A phenylalanine on a helix, with a valine and a leucine close by and a proline-bearing loop alongside: that is the landmark of our site. The target is a SpoIIAA-like protein from Cytophagales, possibly a single domain of it, and the binder is a nanobody of 116 residues.

Here is the target: MNSPVNRLFLENAVGRVEEDVHGFIRLQYHPGPRNSNSWQALMQHAKELLARQGRGLMLIDQQRMAPFKPAEQTWLLEQWLPSAIVDGGYRYGAILQAHDVFARLAMDTVRTQARDLHLTYRYFTDEAAAVAWLLAQYKA

Here is the starting nanobody: EVQLVESGGGLVQPGRSLTLSCAASGFTGDIDGAGWYRQAPGKQRELVAAIYDDATRYADSVKGRFTISRDNAKNSIYLQMNSLRPEDTALYYCAARSDDDDTLYWGQGTQVTVSS

Backbone model:
């Protein structure tokens, strides 16, 4: 079998975002502190891919991720998430849970404060389970 | 050089309280995450309590009895341990990181022994 159809992606020092062949957006964080401009560029591309795909599904691989700093949490909650929901159609996020307990705590804070948004996050330690859950949410 | 020095361990009777302290030095940024871990003889090291900014998490075995806190002015992390039980006997380690460093630094540990 030949190579699959070209997948759109962006990769920089902060992470990689791409359209997965199974019909969701895959965001993978790299380890280490994040440059703000590079992170916001990555997240802008994630929103663009969500809008193009149109299913509102994202797998977020946080396994190697450094904790979100307070300013990053604020930007996600006040800027990126509202626009990703309204403009990108973001609806369901499956999170591969960080190995770093501090990163898990930071993400818990984001998830708790995002509870009133039209978005459902769910944590997983197993990628196959995360993908299965995510695909079950789409009702084409 | 980053250093974490635990203190406050000792021998106490069941039902009593102890406060562990962890003095941090040499960090270039603010401490944004810290935790207490413990290791009993023959067992794996386990997380007891963690704090990131103001969010906290505790092991189920210590919820309601232990409280993690920190004092940024003193660069110190604390573990208040109330209603101590013999099964809390362990070597307790402090761990901490700063907002400008991905490295998790560890202390050398302080012994807590709960016995009649």
């Amino acid at each position: 079998m030949n190579s699959p159809v070209n997948r759109l992606f962006l990769e920089n020092a902060v992470g990689r975002v791409e359209e997965d062949v199974h019909g969701f957006i895959r965001l993978q964080y790299h380890p280490g502190p994040r440059n703000s401009n590079s992170w916001q560029a990555l997240m802008q591309h994630a929103k663009e891919l969500l809008a193009r795909q149109g299913r509102g599904l994202m797998l977020i691989d946080q396994q190697r991720m450094a904790p979100f700093k307070p300013a990053e949490q604020t930007w996600l909650l006040e800027q990126w998430l509202p626009s990703a929901i309204v403009d990108g159609g973001y609806r369901y996020g499956a999170i591969l849970q960080a190995h770093d307990v501090f990163a898990r705590l930071a993400m818990d804070t984001v998830r708790t404060q995002a509870r009133d948004l039209h978005l459902t996050y769910r944590y997983f330690t197993d990628e196959a389970a995360a993908v299965a859950w995510l695909l079950a949410q789409y009702k084409a | 050089e980053v250093q974490l020095v635990e203190s406050g361990g000792g021998l106490v009777q069941p039902g009593r309280s102890l406060t562990l302290s962890c003095a941090a030095s040499g960090f270039t940024g603010d401490i944004d995450g810290a935790g207490w871990y413990r290791q009993a003889p023959g067992k794996q090291r386990e997380l007891v309590a963690a704090i990131y900014d103001d969010a906290t998490r505790y092991a189920d075995s210590v919820k309601g009895r232990f409280t993690i806190s920190r004092d940024n002015a003193k660069n110190s992390i604390y573990l208040q341990m109330n209603s101590l039980r013999p099964e809390d006997t362990a070597l307790y380690y402090c761990a901490a990181r700063s907002d400008d460093d991905d490295t998790l630094y560890w202390g050398q540990g302080t012994q807590v022994t709960v016995s009649s």

Every structure and binding effect we discuss is computed, and none is measured. Numbering runs sequentially along each chain, with no antibody scheme.

At the start, the binder's Tyr52, in CDR2, lies against the target's Pro67, Phe102, Leu105 and Ala106 and hydrogen-bonds to its Phe68 backbone. Binder Leu47 and Ala50 cover target Val101, while Arg97 and Leu104 of CDR3 meet target Phe102. Each trial alters the best binder so far, which we call the reference.

Trial 1 changes tyrosine 52 to leucine, aspartate 53 to leucine and arginine 97 to serine. We have just met Tyr52; Asp53 rests on target Pro70, and Arg97 on Pro67 and Phe102. The model suggests that these substitutions leave affinity far lower than before. No reliable pose emerges, perhaps because two large side chains around target Phe102 shrink together.

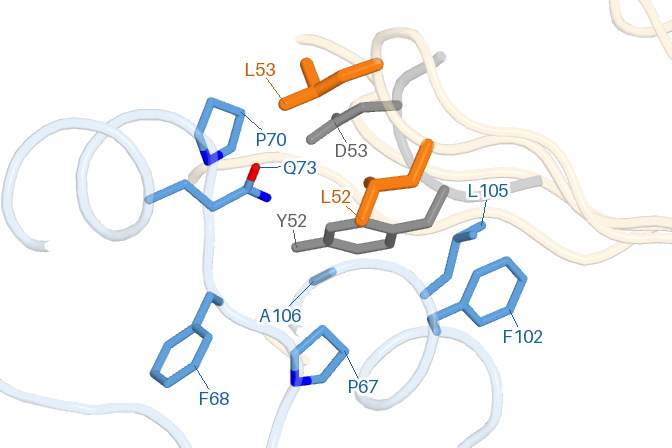
Tyrosine 52 and aspartate 53 to leucine near target Pro67, Pro70 and Phe102, with old side chains gray, new ones orange and the target blue. Here and below, any dashes link polar atoms that lie close in one sampled model; the text goes by what most predictions agree on, which may be fewer bonds.

Trial 2 changes aspartate 32 to leucine in CDR1, aspartate 53 to leucine and arginine 97 to methionine. Asp32 has no steady partner; the others touch the target as just described. Probably, this leaves the nanobody binding far more tightly, and it becomes the reference. Both leucines meet target Pro70, Leu32 also reaches Lys69, and Met97 keeps the arginine's partners. Binder Ala55 gains target Leu105. Nonpolar side chains plausibly suit this surface better than charges, which are costly to strip of water, though we cannot divide the credit.

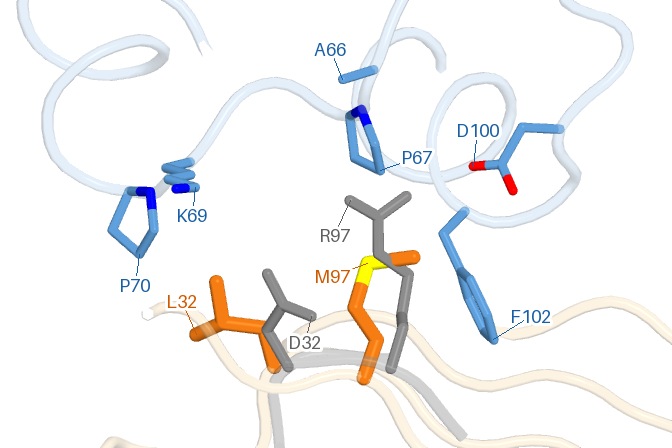
Arginine 97 to methionine and aspartate 32 to leucine, with target Pro67, Lys69, Pro70 and Phe102.

Trial 3 changes glycine 33 to methionine, alanine 34 to isoleucine and leucine 104 to serine. The first two graze target Phe102, and Leu104 presses against it. So, this variant versus the reference: it is predicted to bind far more weakly. It cannot be placed with confidence. Crowding the ring on one side while uncovering another could be responsible.

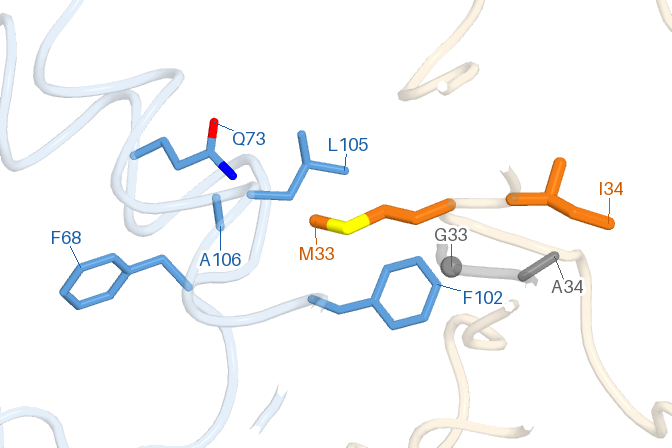
Glycine 33 to methionine and alanine 34 to isoleucine, with target Phe68, Phe102 and Leu105.

Trial 4 changes tyrosine 52 to asparagine, aspartate 99 to leucine and aspartate 102 to threonine. Tyr52 spans the target's loop and helix, Asp99 makes a backbone hydrogen bond with target Lys69, and binder Asp102 forms a salt bridge with that lysine and touches target Pro33. With these on the binder, predicted binding is sharply down. The pose is uncertain, and losing both the aromatic ring and the charge pair may be why.

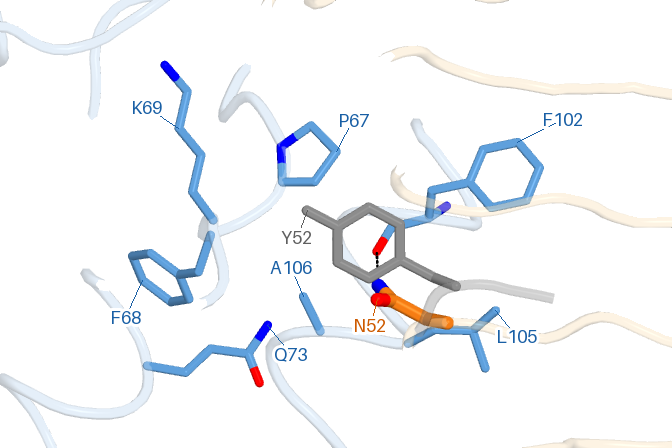
Tyrosine 52 to asparagine, with target Pro67, Phe68, Phe102 and Leu105.

Trial 5 changes leucine 32 to valine, glycine 33 to asparagine and isoleucine 51 to methionine. Leu32 leans on target Lys69 and Pro70; the other two skim target Phe102, and Ile51 also Leu105. With the reference as baseline, the set greatly lowers computed affinity. No dependable complex is available to inspect, but a lack of room at position 33 is one possibility.

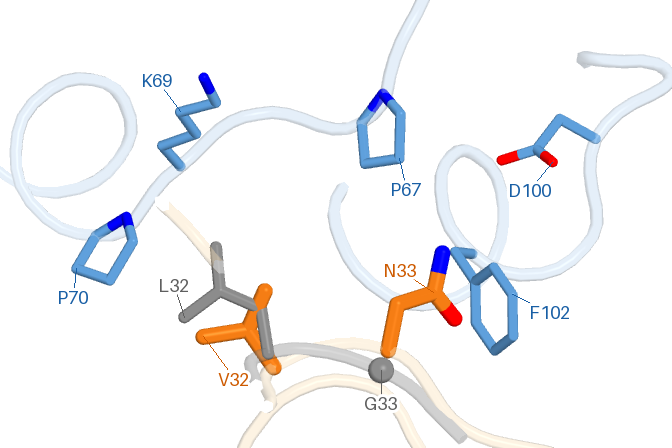
Glycine 33 to asparagine and leucine 32 to valine, laid onto the reference pose beside target Lys69, Pro70 and Phe102.

Trial 6 changes only arginine 57 to alanine, in CDR2. This arginine originally paired with target Asp108, but in the reference it sits near target Arg104. The model suggests that affinity is higher than before, and we carry the alanine forward. Ala57 settles against target Leu105, although binder Met97 loses target Pro67. The likely benefit is relief from repulsion between positive charges.

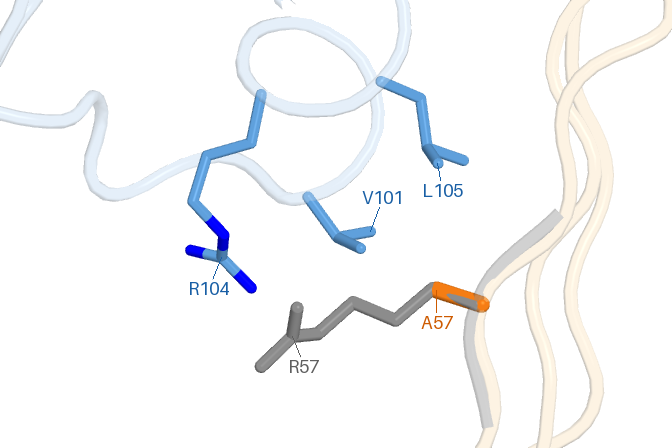
Arginine 57 to alanine, with target Val101, Arg104 and Leu105.

Trial 7 changes leucine 32 to serine, aspartate 54 to glycine and methionine 97 to lysine. Leu32 touches target Pro70, Met97 touches Phe102, and Asp54 has no lasting contact. Probably, the nanobody binds about as tightly, so the reference stays. Ser32 hardly reaches the proline, while Lys97 lies along target Pro67 and Phe102 and forms a salt bridge with target Asp100. Binder Asp102 also comes near that negative charge. Gains and losses may cancel.

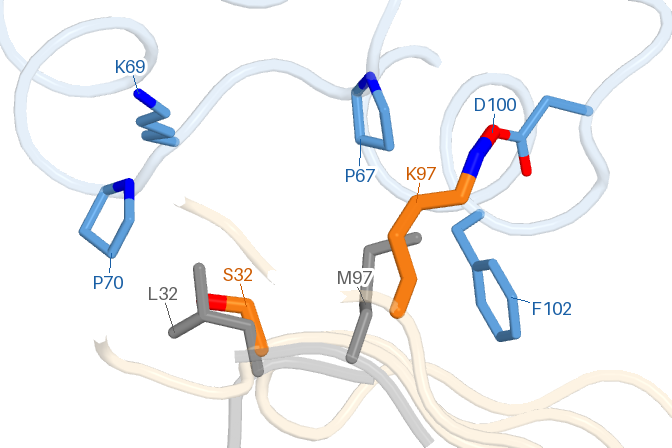
Methionine 97 to lysine and leucine 32 to serine, with target Pro70, Asp100 and Phe102.

Trial 8 changes alanine 57 to leucine, methionine 97 to arginine and aspartate 102 to tyrosine. The first two contact target Leu105 and Phe102 respectively; the aspartate brushes target Gly32, Pro33, Ala66 and Lys69. So, against the reference, the variant is predicted to bind more weakly. Yet Leu57 and Arg97 keep those partners, Arg97 pairs with target Asp100, and Tyr102 spreads over the target's loops. The contacts do not explain the loss.

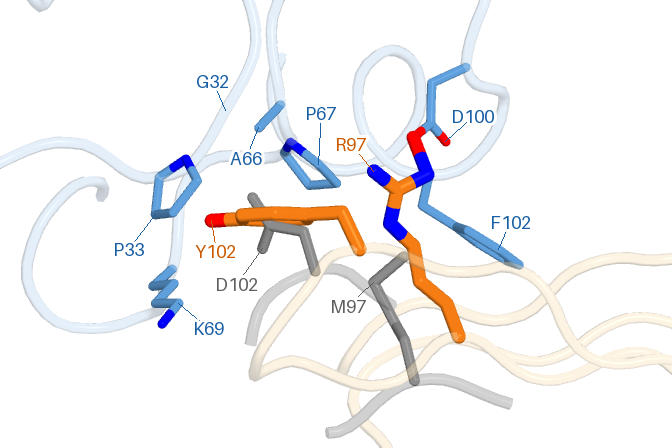
Aspartate 102 to tyrosine and methionine 97 to arginine, with target Pro33, Pro67, Asp100 and Phe102.

Trial 9 changes glycine 29 to serine, aspartate 54 to glycine and alanine 57 to aspartate. Only Ala57 has a steady partner, target Leu105. With this trio on the binder, modelled binding is essentially flat, and we keep the reference. Asp57 scarcely meets the leucine, while binder Leu32 gains target Lys69 and Met97 regains target Pro67. This suggests that being rid of arginine matters more at 57 than the alanine's packing.

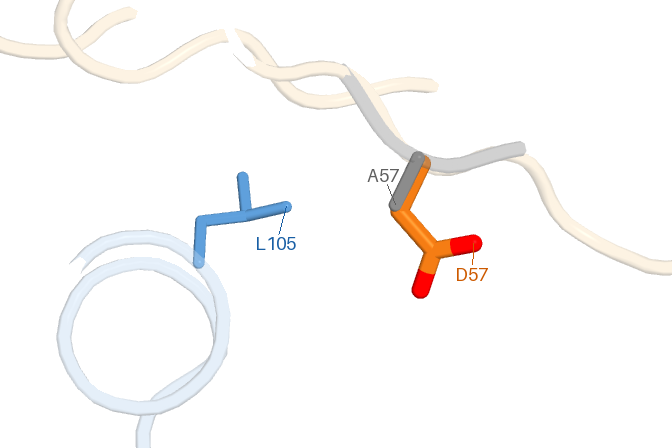
Alanine 57 to aspartate, beside target Leu105.

Trial 10 changes tyrosine 52 to arginine, leucine 53 to tyrosine and aspartate 102 to asparagine. Tyr52 holds its central place, Leu53 covers target Pro70, and the aspartate skims the target's loops. Relative to the reference, this lowers predicted affinity steeply. Arg52 hydrogen-bonds to target Phe68 and Gln73 but gives up Pro67 and Phe102. Tyr53 makes only glancing contact, Asn102 bonds to the target's Pro67 backbone, and binder Ala55 and Asp99 lose their contacts. New hydrogen bonds apparently cannot replace the lost packing.

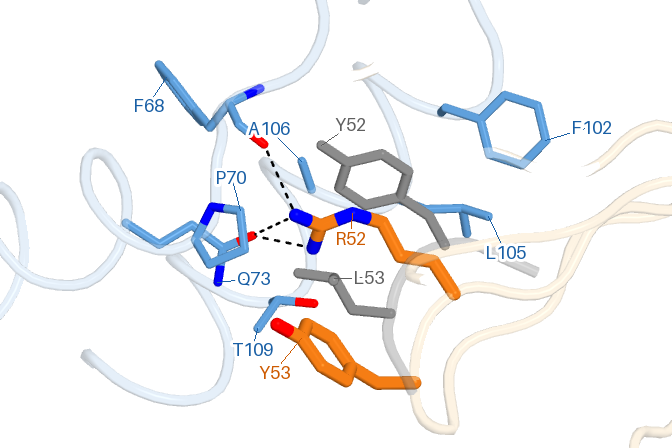
Tyrosine 52 to arginine and leucine 53 to tyrosine, with target Phe68, Pro70, Gln73 and Phe102.

Trial 11 changes isoleucine 51 to phenylalanine, leucine 53 to tyrosine and methionine 97 to serine. Ile51 is peripheral, while Leu53 sits on target Pro70 and Met97 on Phe102. The model puts affinity far lower than before. Tyr53 keeps the proline, but Ser97 falls almost out of reach of Phe102, and binder Tyr52 loses its hydrogen bond. Either loss could contribute.

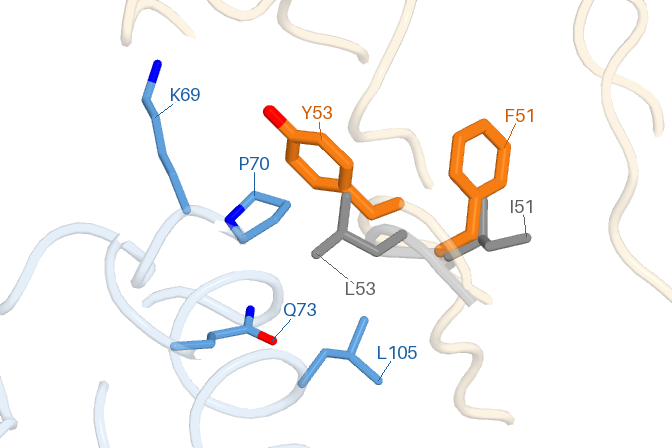
Leucine 53 to tyrosine and isoleucine 51 to phenylalanine, with target Pro70, Gln73 and Leu105.

Trial 12 changes aspartate 99 to tyrosine, at the backbone hydrogen bond with target Lys69. The binder is expected to hold on about as tightly, and the reference stands. Tyr99 trades that bond for packing against the lysine, seemingly an even exchange.

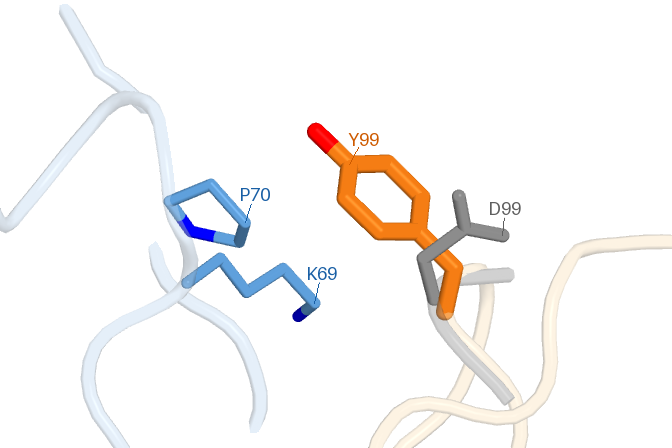
Aspartate 99 to tyrosine, with target Lys69 and Pro70.

Trial 13 changes tyrosine 52 to tryptophan, amid target Pro67, Phe102, Leu105 and Ala106. So, tryptophan versus the reference: weaker predicted binding. Trp52 keeps all those partners and the hydrogen bond, and binder Leu32 gains target Lys69, but Met97 comes away from target Phe102. The larger ring may disturb its neighbors' fit.

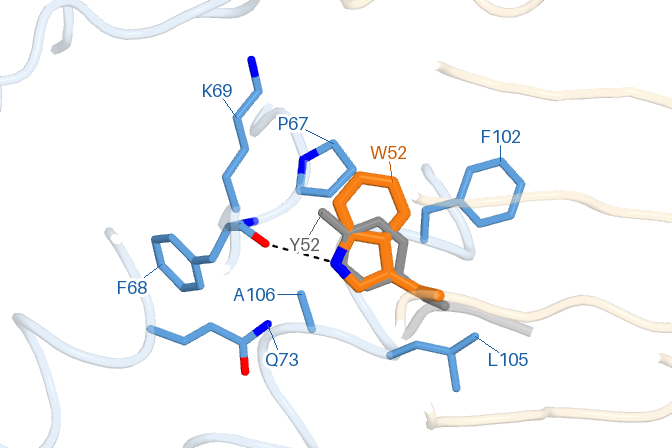
Tyrosine 52 to tryptophan, with target Pro67, Phe68, Phe102, Leu105 and Ala106.

Trial 14 combines tyrosine 52 to tryptophan with alanine 34 to isoleucine and aspartate 99 to phenylalanine. Ala34 grazes target Phe102, and Asp99 bonds to Lys69. With all three on the binder, computed binding is far down. Trp52 retains the tyrosine's contacts, Phe99 keeps the bond and adds packing, and Ile34 still only grazes. Extra bulk may strain the fit, but the contacts leave the size of the drop unexplained.

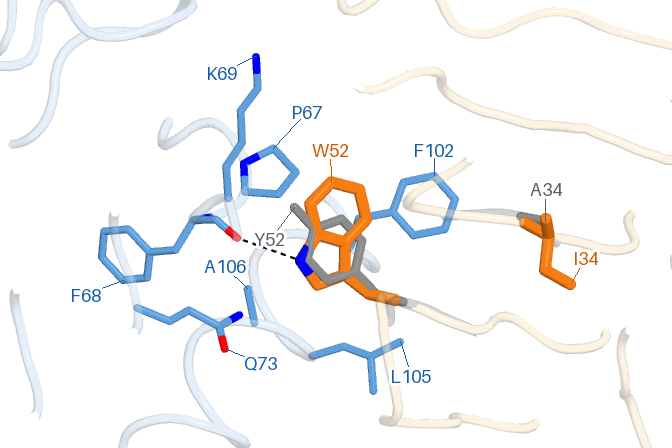
Tyrosine 52 to tryptophan and alanine 34 to isoleucine, with target Pro67, Phe68 and Phe102.

Trial 15 changes glycine 33 to alanine, adding one methyl group where the binder just brushes target Phe102. Taking the reference as baseline, this lowers predicted affinity drastically. Ala33 now contacts the ring, and binder Met97 no longer does. Glycine probably leaves necessary space, or allows a backbone shape that other residues resist. Either would fit the losses in the variants carrying methionine or asparagine here.

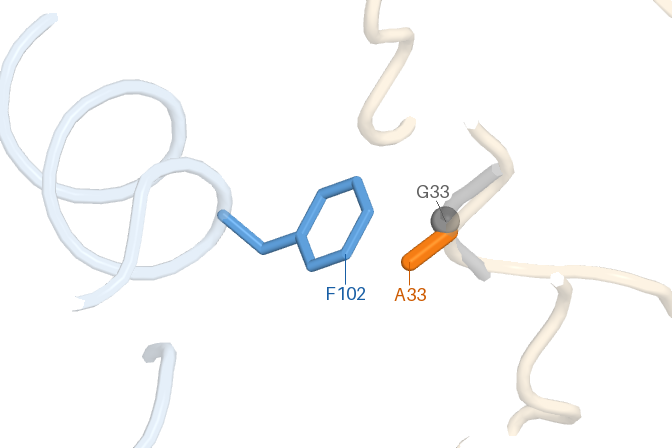
Glycine 33 to alanine, beside target Phe102.

Trial 16 changes serine 98 to alanine, at a CDR3 position with no steady target contact. The model leaves affinity about where it was, and the substitution is not kept. Ala98 finds no partner either, presumably why it matters so little.

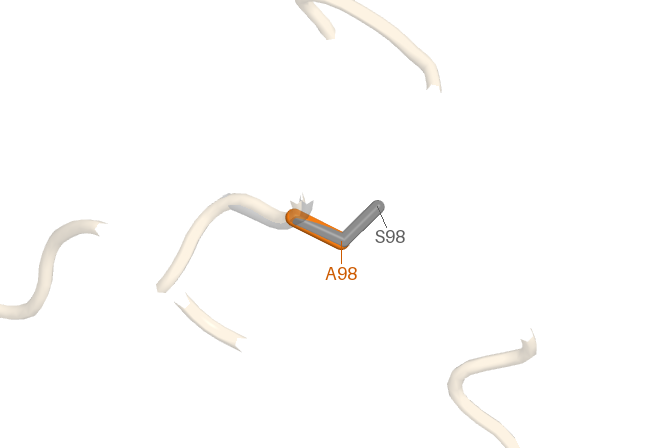
Serine 98 to alanine, with no target residue near enough to draw.

Trial 17 changes isoleucine 51 to glutamine, where the binder lightly touches target Phe102 and Leu105. Probably, binding stays about as tight, and the reference is unchanged. Gln51 makes the same faint contacts, suggesting that this side chain contributes little to the interface.

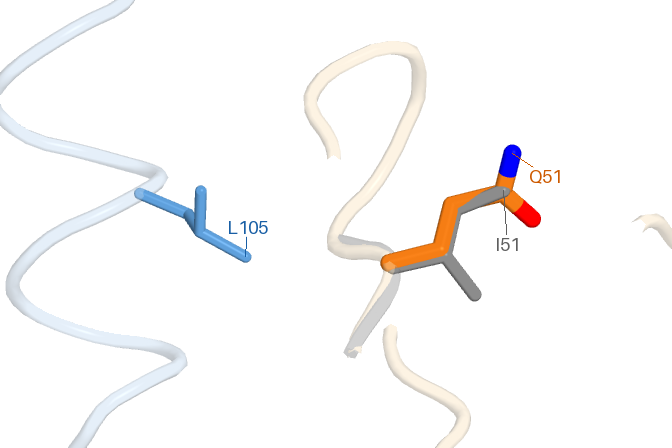
Isoleucine 51 to glutamine, beside target Leu105.

The best design overall is therefore that of trial 6, predicted to bind far better than the start, with a confidently modelled interface. It carries aspartate 32 to leucine, aspartate 53 to leucine, arginine 57 to alanine and arginine 97 to methionine.

Here is its sequence: EVQLVESGGGLVQPGRSLTLSCAASGFTGDILGAGWYRQAPGKQRELVAAIYLDATAYADSVKGRFTISRDNAKNSIYLQMNSLRPEDTALYYCAAMSDDDDTLYWGQGTQVTVSS

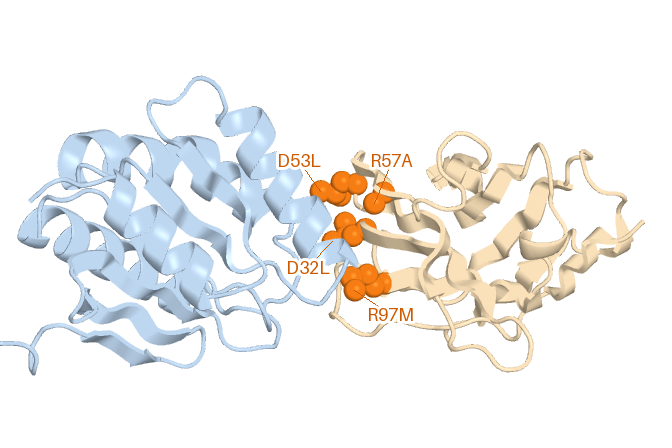
The final complex, with the target pale blue, the binder pale orange and the side chains that differ from the start as orange spheres.

What, then, does this target want? The predictions favor a closely fitted, mostly nonpolar face centered on binder Tyr52, which covers target Phe102 and its neighbors while bonding to the Phe68 backbone. Around that phenylalanine, they favor glycine at binder position 33 and a long side chain at 97, methionine or perhaps lysine, with Ala34 and Leu104 retained. Binder leucines 32 and 53 cover target Pro70, although their benefit appears only together with Met97. Binder Leu47 and Ala50, never varied, cover target Val101, and alanines 55 and 57 meet target Leu105. Binder positions 51, 98 and 99 each tolerate the single substitution tried.

The predictions argue against arginine at 57, any replacement tried for Tyr52, and even a methyl group at 33. They also counsel against collecting contacts for their own sake: here, a side chain can touch more of the target while predicted binding falls.